# Reading a Minibinder's Interface with a YgfZ-like Domain

Let's begin with an 86-residue helical minibinder, which lays its first two helices against the strands of its target. That target is a tRNA-modifying protein YgfZ-like beta-barrel domain-containing protein from Enterobacterales.

Target sequence: MVARAKFRGANKRALWTLSGTASRVPEAGEDTELKMGDNWRRTGTVLAAVQLDDGSLMVQVVMNNDMEPDSVFRVRDDAGSLSIKPLPYSLEED

Starting binder: NSKKFDENLMKFVLKAREVAKKLGLSPIDAAIIATHYLLASKGKERRRVMKKGVKLFGKKALDELFKILKKEAKKDPEFKKYFKNV

Structure prediction before any mutation:
Amino acid sequence: MVARAKFRGANKRALWTLSGTASRVPEAGEDTELKMGDNWRRTGTVLAAVQLDDGSLMVQVVMNNDMEPDSVFRVRDDAGSLSIKPLPYSLEED
Amino acid sequence: NSKKFDENLMKFVLKAREVAKKLGLSPIDAAIIATHYLLASKGKERRRVMKKGVKLFGKKALDELFKILKKEAKKDPEFKKYFKNV
Repeated sequence: MVARAKFRGANKRALWTLSGTASRVPEAGEDTELKMGDNWRRTGTVLAAVQLDDGSLMVQVVMNNDMEPDSVFRVRDDAGSLSIKPLPYSLEED
Repeated sequence: NSKKFDENLMKFVLKAREVAKKLGLSPIDAAIIATHYLLASKGKERRRVMKKGVKLFGKKALDELFKILKKEAKKDPEFKKYFKNV
């Protein structure tokens, strides 16, 4: 919640992979929320989602590039929860 | 603001999914590749994304996907305010 993104220019958003539980597979364009103590705050937008064979949800979202690795998310108003997972490939180094 | 940025990104991504379907490619993978390309802050990062796209789709299909997407991006001056590398 620091104003760090305001110092980096227009592309301070990043693509994140989240996984966990949800009551449904969200559609592209739906909001995601970040857990803030006992409350939830809109933080990002779903790009794509798929339900895996084990019933868990994997979601690609766009949100600020400064998220804490142990942050908890959800599809807006959903009872489930999602956590950050590593990308299937690295874009940072070769 | 971030909502407007996301809205413009989503328009492009939804087009990427649509084009991917027409080309017989995974719409989800195409959305991921397109998004990483748009959000990359440096040319080196964009080149890495394109390499990954080649591994996923092959060079011919990836080039055709982006050819169509670049044509669509030119039609929307609002998109250009947020994404200058397309």

On helix 1, binder D6 forms a salt bridge with target R13, while L9 and M10 rest against target L47. On helix 2, binder T35, H36 and L39 gather around target L15. From helix 3, binder R48 pairs with target D94.

Every structure and outcome here comes from computer prediction, with nothing measured at the bench. Each trial alters the best design so far, which we'll call the parent.

## Trial 1: I32Y

We start on helix 2, where binder I32 lies against target Q60. With tyrosine there, predicted affinity is lower, and the binder cannot be placed reliably. The ring may be too bulky for this spot. We keep the starting design.

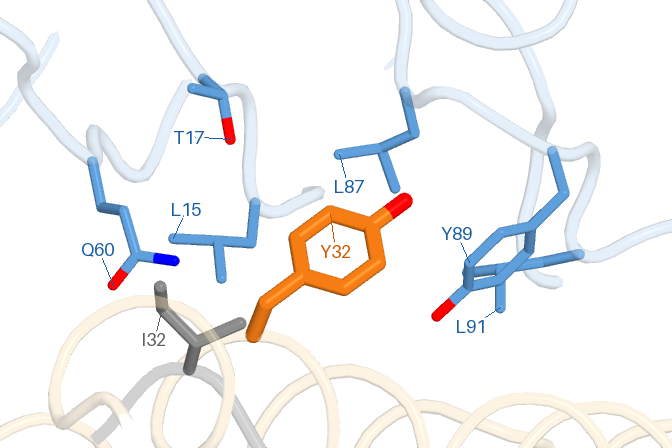
I32Y near target L15, Q60 and Y89, with the old side chain gray, the new one orange and target residues blue, as in all close-ups. Dashes in these pictures mark polar contacts in a single prediction; some don't hold up in repeat predictions, and the text doesn't count them.

## Trial 2: K3E, V13P and H36E

Binder K3 grazes target D31 and R42, V13 grazes L47, and H36 contacts L15 and L91. Together, the changes are predicted to diminish binding, and no dependable complex emerges. Proline could disrupt helix 1, and glutamate puts a charge beside leucines, but we can't separate the effects. The parent stays.

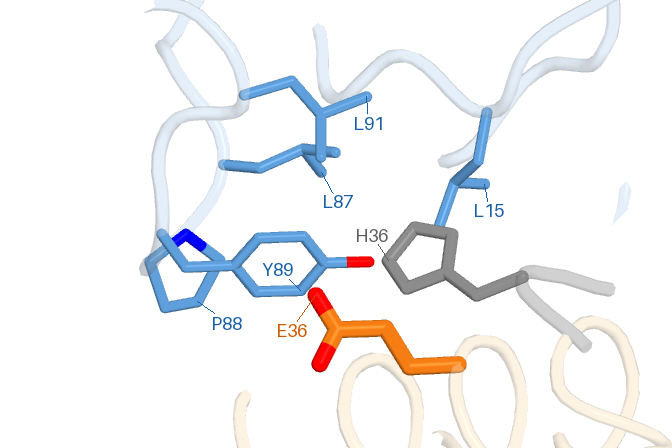
H36E with target L15, L87, Y89 and L91.

## Trial 3: N8L, S41F and K52R

Binder N8 and the loop residue S41 have no consistent target contact, and K52 on helix 3 only brushes target Y89. This combination is predicted to boost binding and becomes the parent.

The binder shifts position. F41 nestles among target V2, A5, L87 and Y89, and its backbone hydrogen-bonds to R8. R52 lies against target P88 and Y89, while L8 remains uninvolved. Binder F5 and L9 gain target F7, and T35 gains a hydrogen bond to Q60, though D6 leaves T45 and T35 leaves L15. Covering a hydrophobic patch with phenylalanine is an appealing explanation, but the gain belongs to the trio.

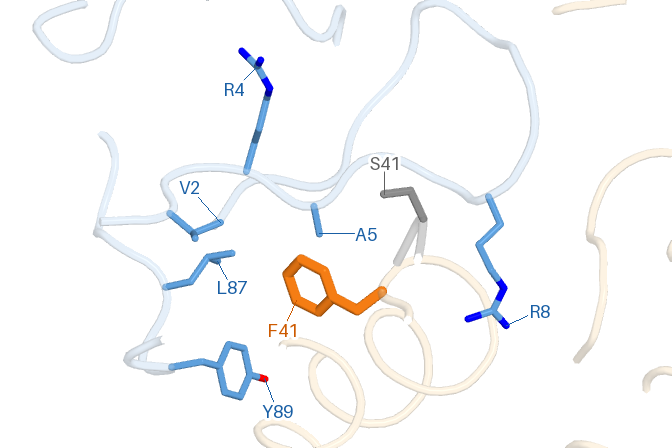
S41F among target V2, A5, R8, L87 and Y89, with the old binder overlaid on the new pose.

## Trial 4: L39R, A40S and F41I

Binder L39 touches target F7 and makes a backbone hydrogen bond with R8, A40 touches A5, and F41 occupies the patch we just saw. Predicted affinity falls sharply, with no trustworthy pose. Adding charge, adding polarity and removing the ring could each weaken this largely nonpolar packing. We carry none of them forward.

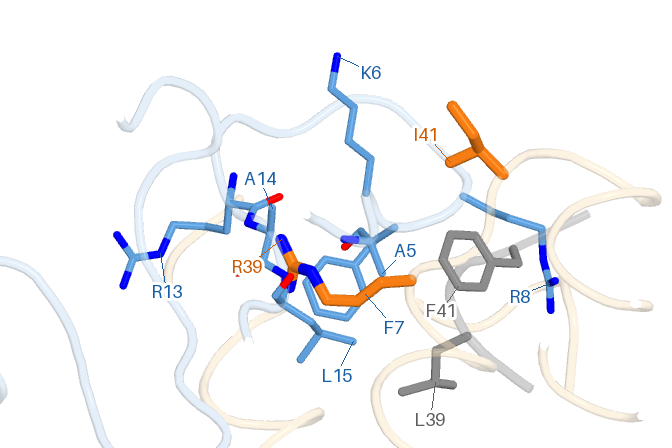
F41I and L39R near target A5, F7, R8 and L15, with the variant overlaid on the parent's pose.

## Trial 5: M10L

Back on helix 1, binder M10 contacts target A28 and L47. Leucine is predicted to boost binding greatly, giving us a new parent. It keeps both contacts, and binder D6 now reaches target V62. Perhaps the shorter, less flexible side chain seats the helix more snugly.

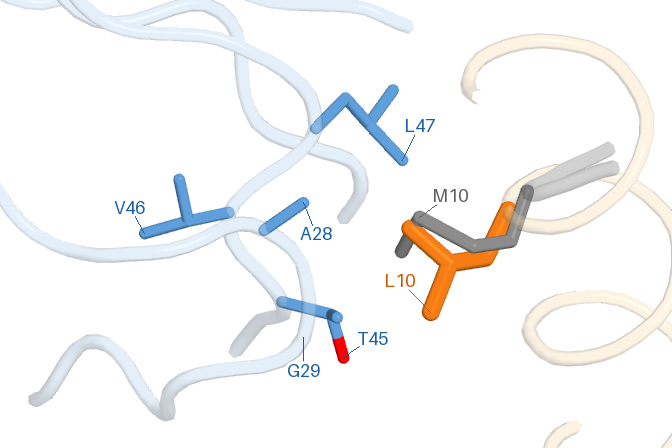
M10L beside target A28, G29 and L47.

## Trial 6: F5W

Binder F5 rests on target F7 and R13. Predicted affinity is much lower with tryptophan, so phenylalanine stays. W5 keeps target F7 but trades R13 for N11, and binder D6 loses target V62. The larger ring probably cannot settle in the same place.

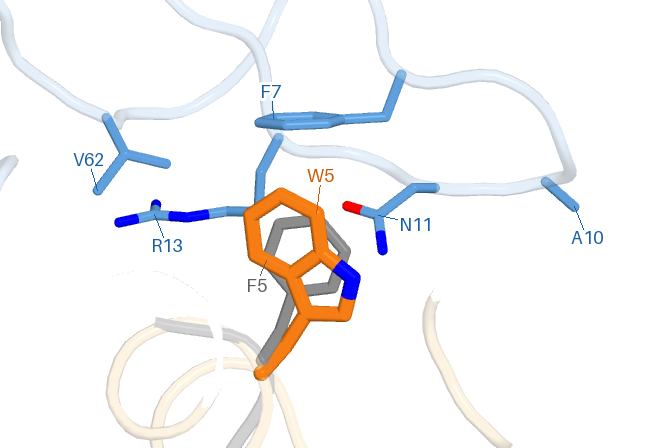
F5W with target F7, N11, R13 and V62.

## Trial 7: F41H

Now we change binder F41 alone, where it meets target V2, A5, L87 and Y89 and bonds to R8 through its backbone. Histidine is predicted to diminish binding severely, and the parent stands.

H41 touches target R8 and G9 instead, and the binder moves. Despite new contacts, including a salt bridge from binder D6 to target R42, binder F5 and L9 lose F7, and V13 loses L47. This suggests that a smaller, polar ring cannot anchor the loop in the hydrophobic patch.

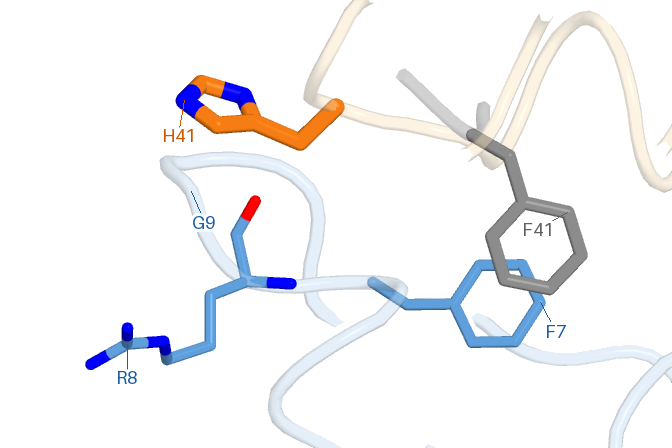
F41H near target F7, R8 and G9, with the old binder overlaid on the new pose.

## Trial 8: D6L

Binder D6 pairs with target R13 and touches V62. The change brings a steep drop in predicted affinity and leaves the pose uncertain. Leucine might suit the valine, but it cannot form the salt bridge, which is the likely cost. Aspartate stays.

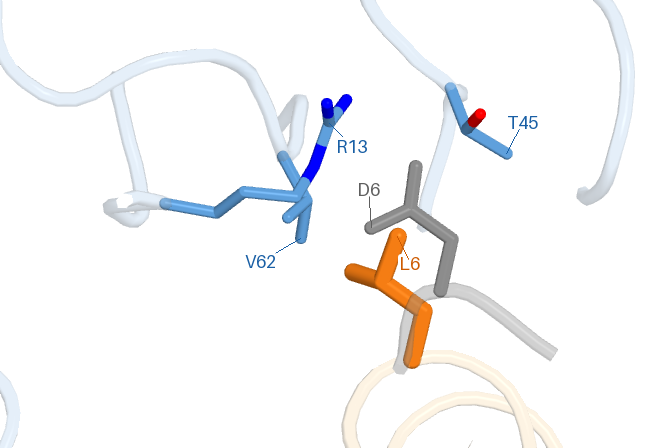
D6L with target R13, T45 and V62.

## Trial 9: V49A

On helix 3, binder V49 leans on target Y89. With alanine, predicted affinity is far lower, so we keep valine. The Y89 contact survives, yet binder I28 loses target A49 and V50, and T35 loses its hydrogen bond to Q60. Valine's bulk may help hold helix 2 in position from a distance.

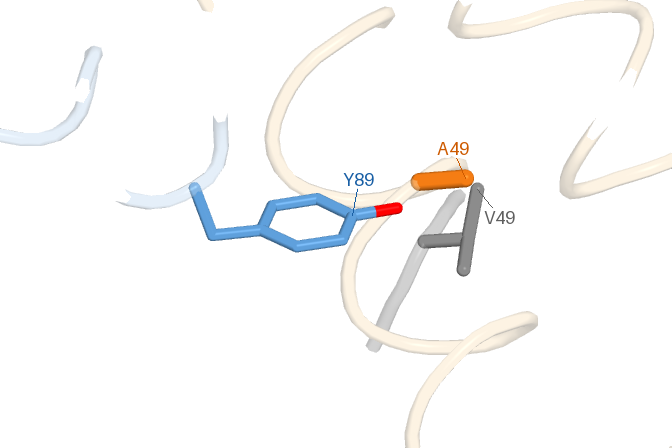
V49A beside target Y89.

## Trial 10: F5Y, V13A and A73V

Binder F5 contacts target F7 and R13, V13 contacts L47, and A73 on helix 4 has no regular target partner. The set is predicted to diminish binding heavily and yields no reliable complex. The added hydroxyl, the reduced cover over L47 or altered packing within the binder could be responsible. The parent is unchanged.

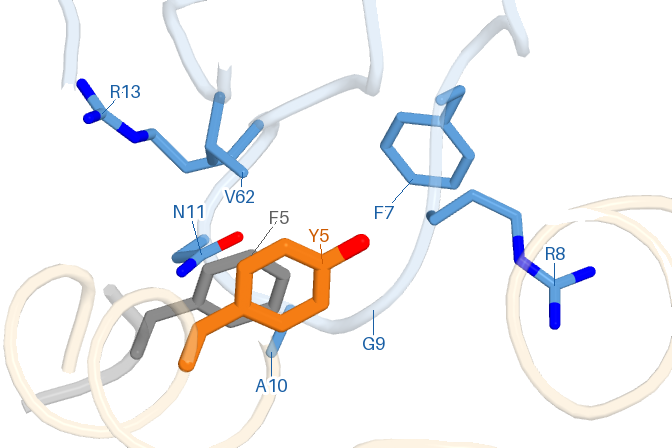
F5Y with target F7, N11, R13 and V62.

## Trial 11: K42R

Binder K42, in the loop after helix 2, just brushes target R8. Although arginine preserves the charge, predicted affinity is much lower, and the pose is unresolved. So faint a contact doesn't explain the loss. We keep lysine.

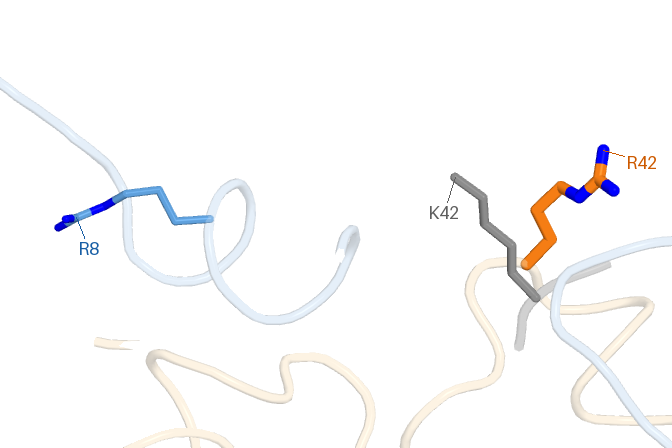
K42R near target R8.

## Trial 12: L9P, V13A and R48N

Binder L9 sits among target F7, L47 and V62, and V13 also meets L47. Binder R48 lies on target Y89 and pairs with D94. Predicted affinity drops a long way, and the binder has no convincing placement. Proline in a helix, a trimmed hydrophobic side chain and a missing salt bridge are all plausible causes. The parent stays.

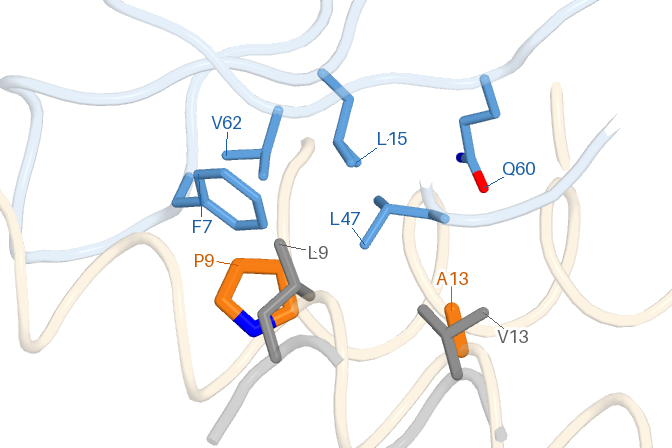
L9P and V13A near target F7, L47 and V62, with the variant overlaid on the parent's pose.

## Trial 13: V13M

Here binder V13, resting on target L47, changes by itself. Methionine is predicted to diminish binding substantially, with no dependable pose. It is hydrophobic too, so its length or flexibility may be the problem. Valine remains.

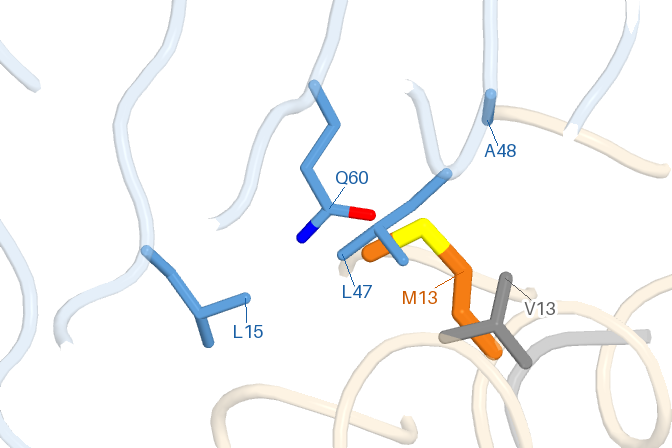
V13M near target L15, L47 and Q60, with the variant overlaid on the parent's pose.

## Trial 14: A40W

At the end of helix 2, binder A40 touches target A5. Tryptophan leaves predicted affinity far lower and the complex ill-defined. Where two alanines meet, there is probably little room for a double ring. We keep alanine.

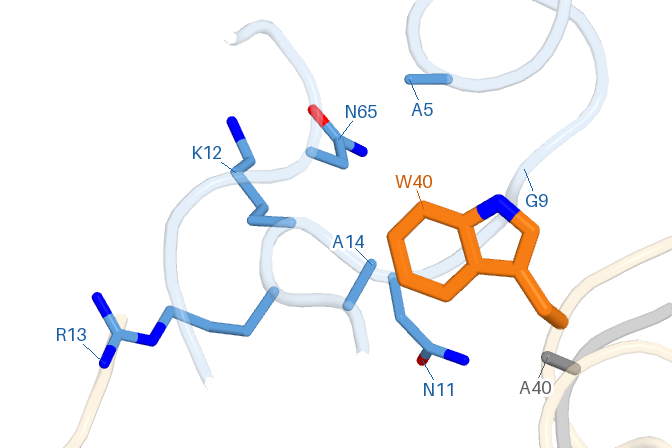
A40W with target A5, G9, R13 and A14.

## Trial 15: K42E

Next we reverse the charge of binder K42, which lightly touches target R8. This is predicted to diminish binding greatly, so lysine stays.

You might expect a salt bridge, but E42 finds no steady partner. The binder shifts, gaining contacts with target R42, L47 and L91, while binder F5 and L9 lose target F7 and D6 loses V62. Since arginine also lowers predicted affinity, charge alone seems an insufficient explanation.

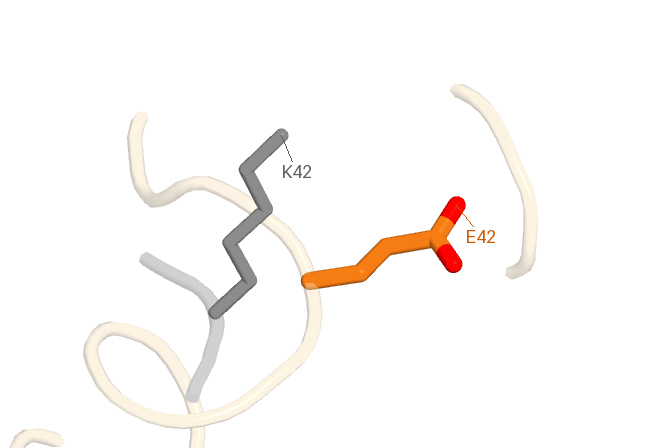
K42E with the old binder overlaid on the new pose and no target residue close enough to draw.

## Trial 16: A31I

On helix 2, binder A31 only skims target A48 and Q60. Predicted affinity is higher with isoleucine, and this becomes the parent. I31 now sits against target A48, plausibly filling space that alanine leaves empty. Binder K84 gains a backbone hydrogen bond to target R8, although L10 loses its contact with L47 and R17 loses its hydrogen bond to that residue's backbone.

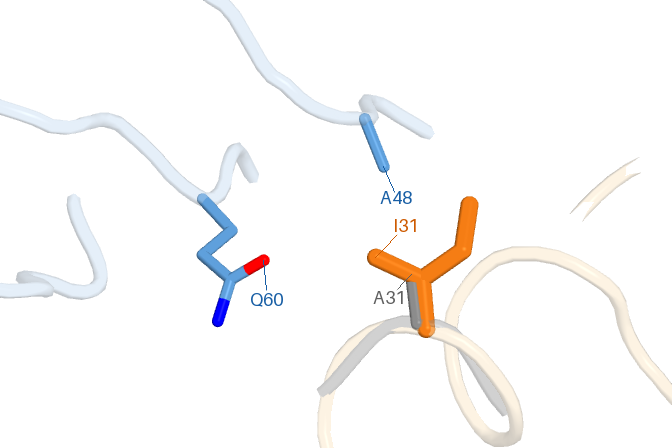
A31I beside target A48 and Q60.

## Trial 17: A40Q

We return to binder A40, against target A5. Glutamine is predicted to diminish binding sharply and gives no reliable pose, so it isn't kept. As with tryptophan, crowding is a likely reason. Serine, tried only alongside other changes, tells us little.

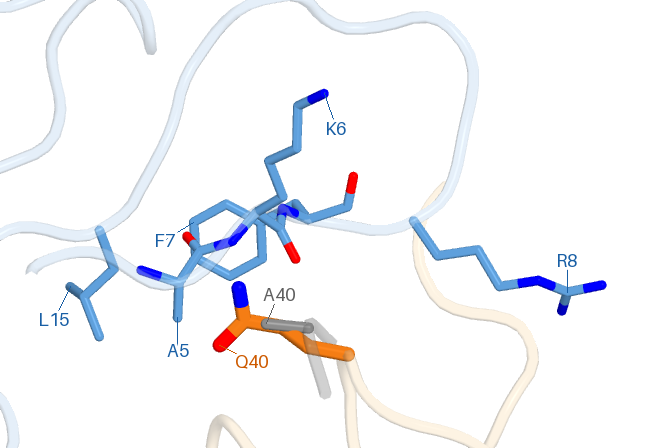
A40Q with target A5, F7, R8 and L15.

## The design with N8L, M10L, A31I, S41F and K52R

Our best design comes from trial 16. Its predicted affinity is far higher than the starting design's, and its interface is modelled with confidence.

Final binder: NSKKFDELLLKFVLKAREVAKKLGLSPIDAIIIATHYLLAFKGKERRRVMKRGVKLFGKKALDELFKILKKEAKKDPEFKKYFKNV

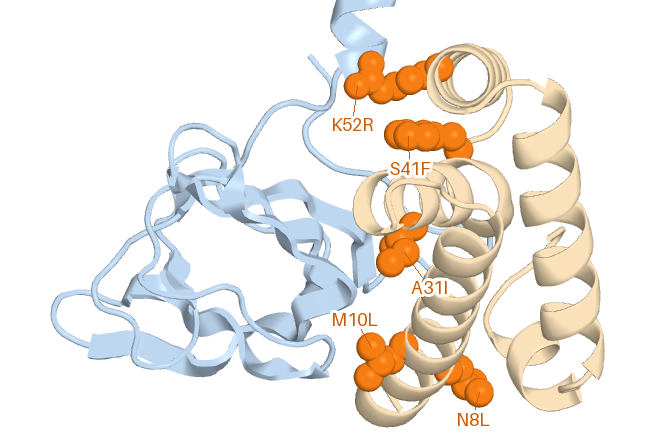
The final complex, with the target pale blue, the binder pale orange and side chains that differ from the start as orange spheres.

So what does this target want? The predictions favor closely fitted hydrophobic side chains. On binder helix 1, that means F5 and L9 against target F7, leucine at 10 by A28 and G29, and valine at 13 on L47. Among them, position 6 favors aspartate, paired with target R13.

On helix 2, the predictions favor isoleucines at 31 and 32, against target A48 and Q60, and a small alanine at 40. Phenylalanine at 41 covers target V2, A5, L87 and Y89, with binder V49 and R52 also lying on Y89. Target R8 hydrogen-bonds to the binder's backbone, and lysine is preferred at binder position 42 for reasons that remain unclear.

The changes to avoid, by these predictions, are extra bulk at binder positions 5, 13, 32 and 40, a polar ring at 41, a smaller residue at 49, and loss of the acid at 6. Extra bulk helps on its own at 31, where the original side chain scarcely reaches the target.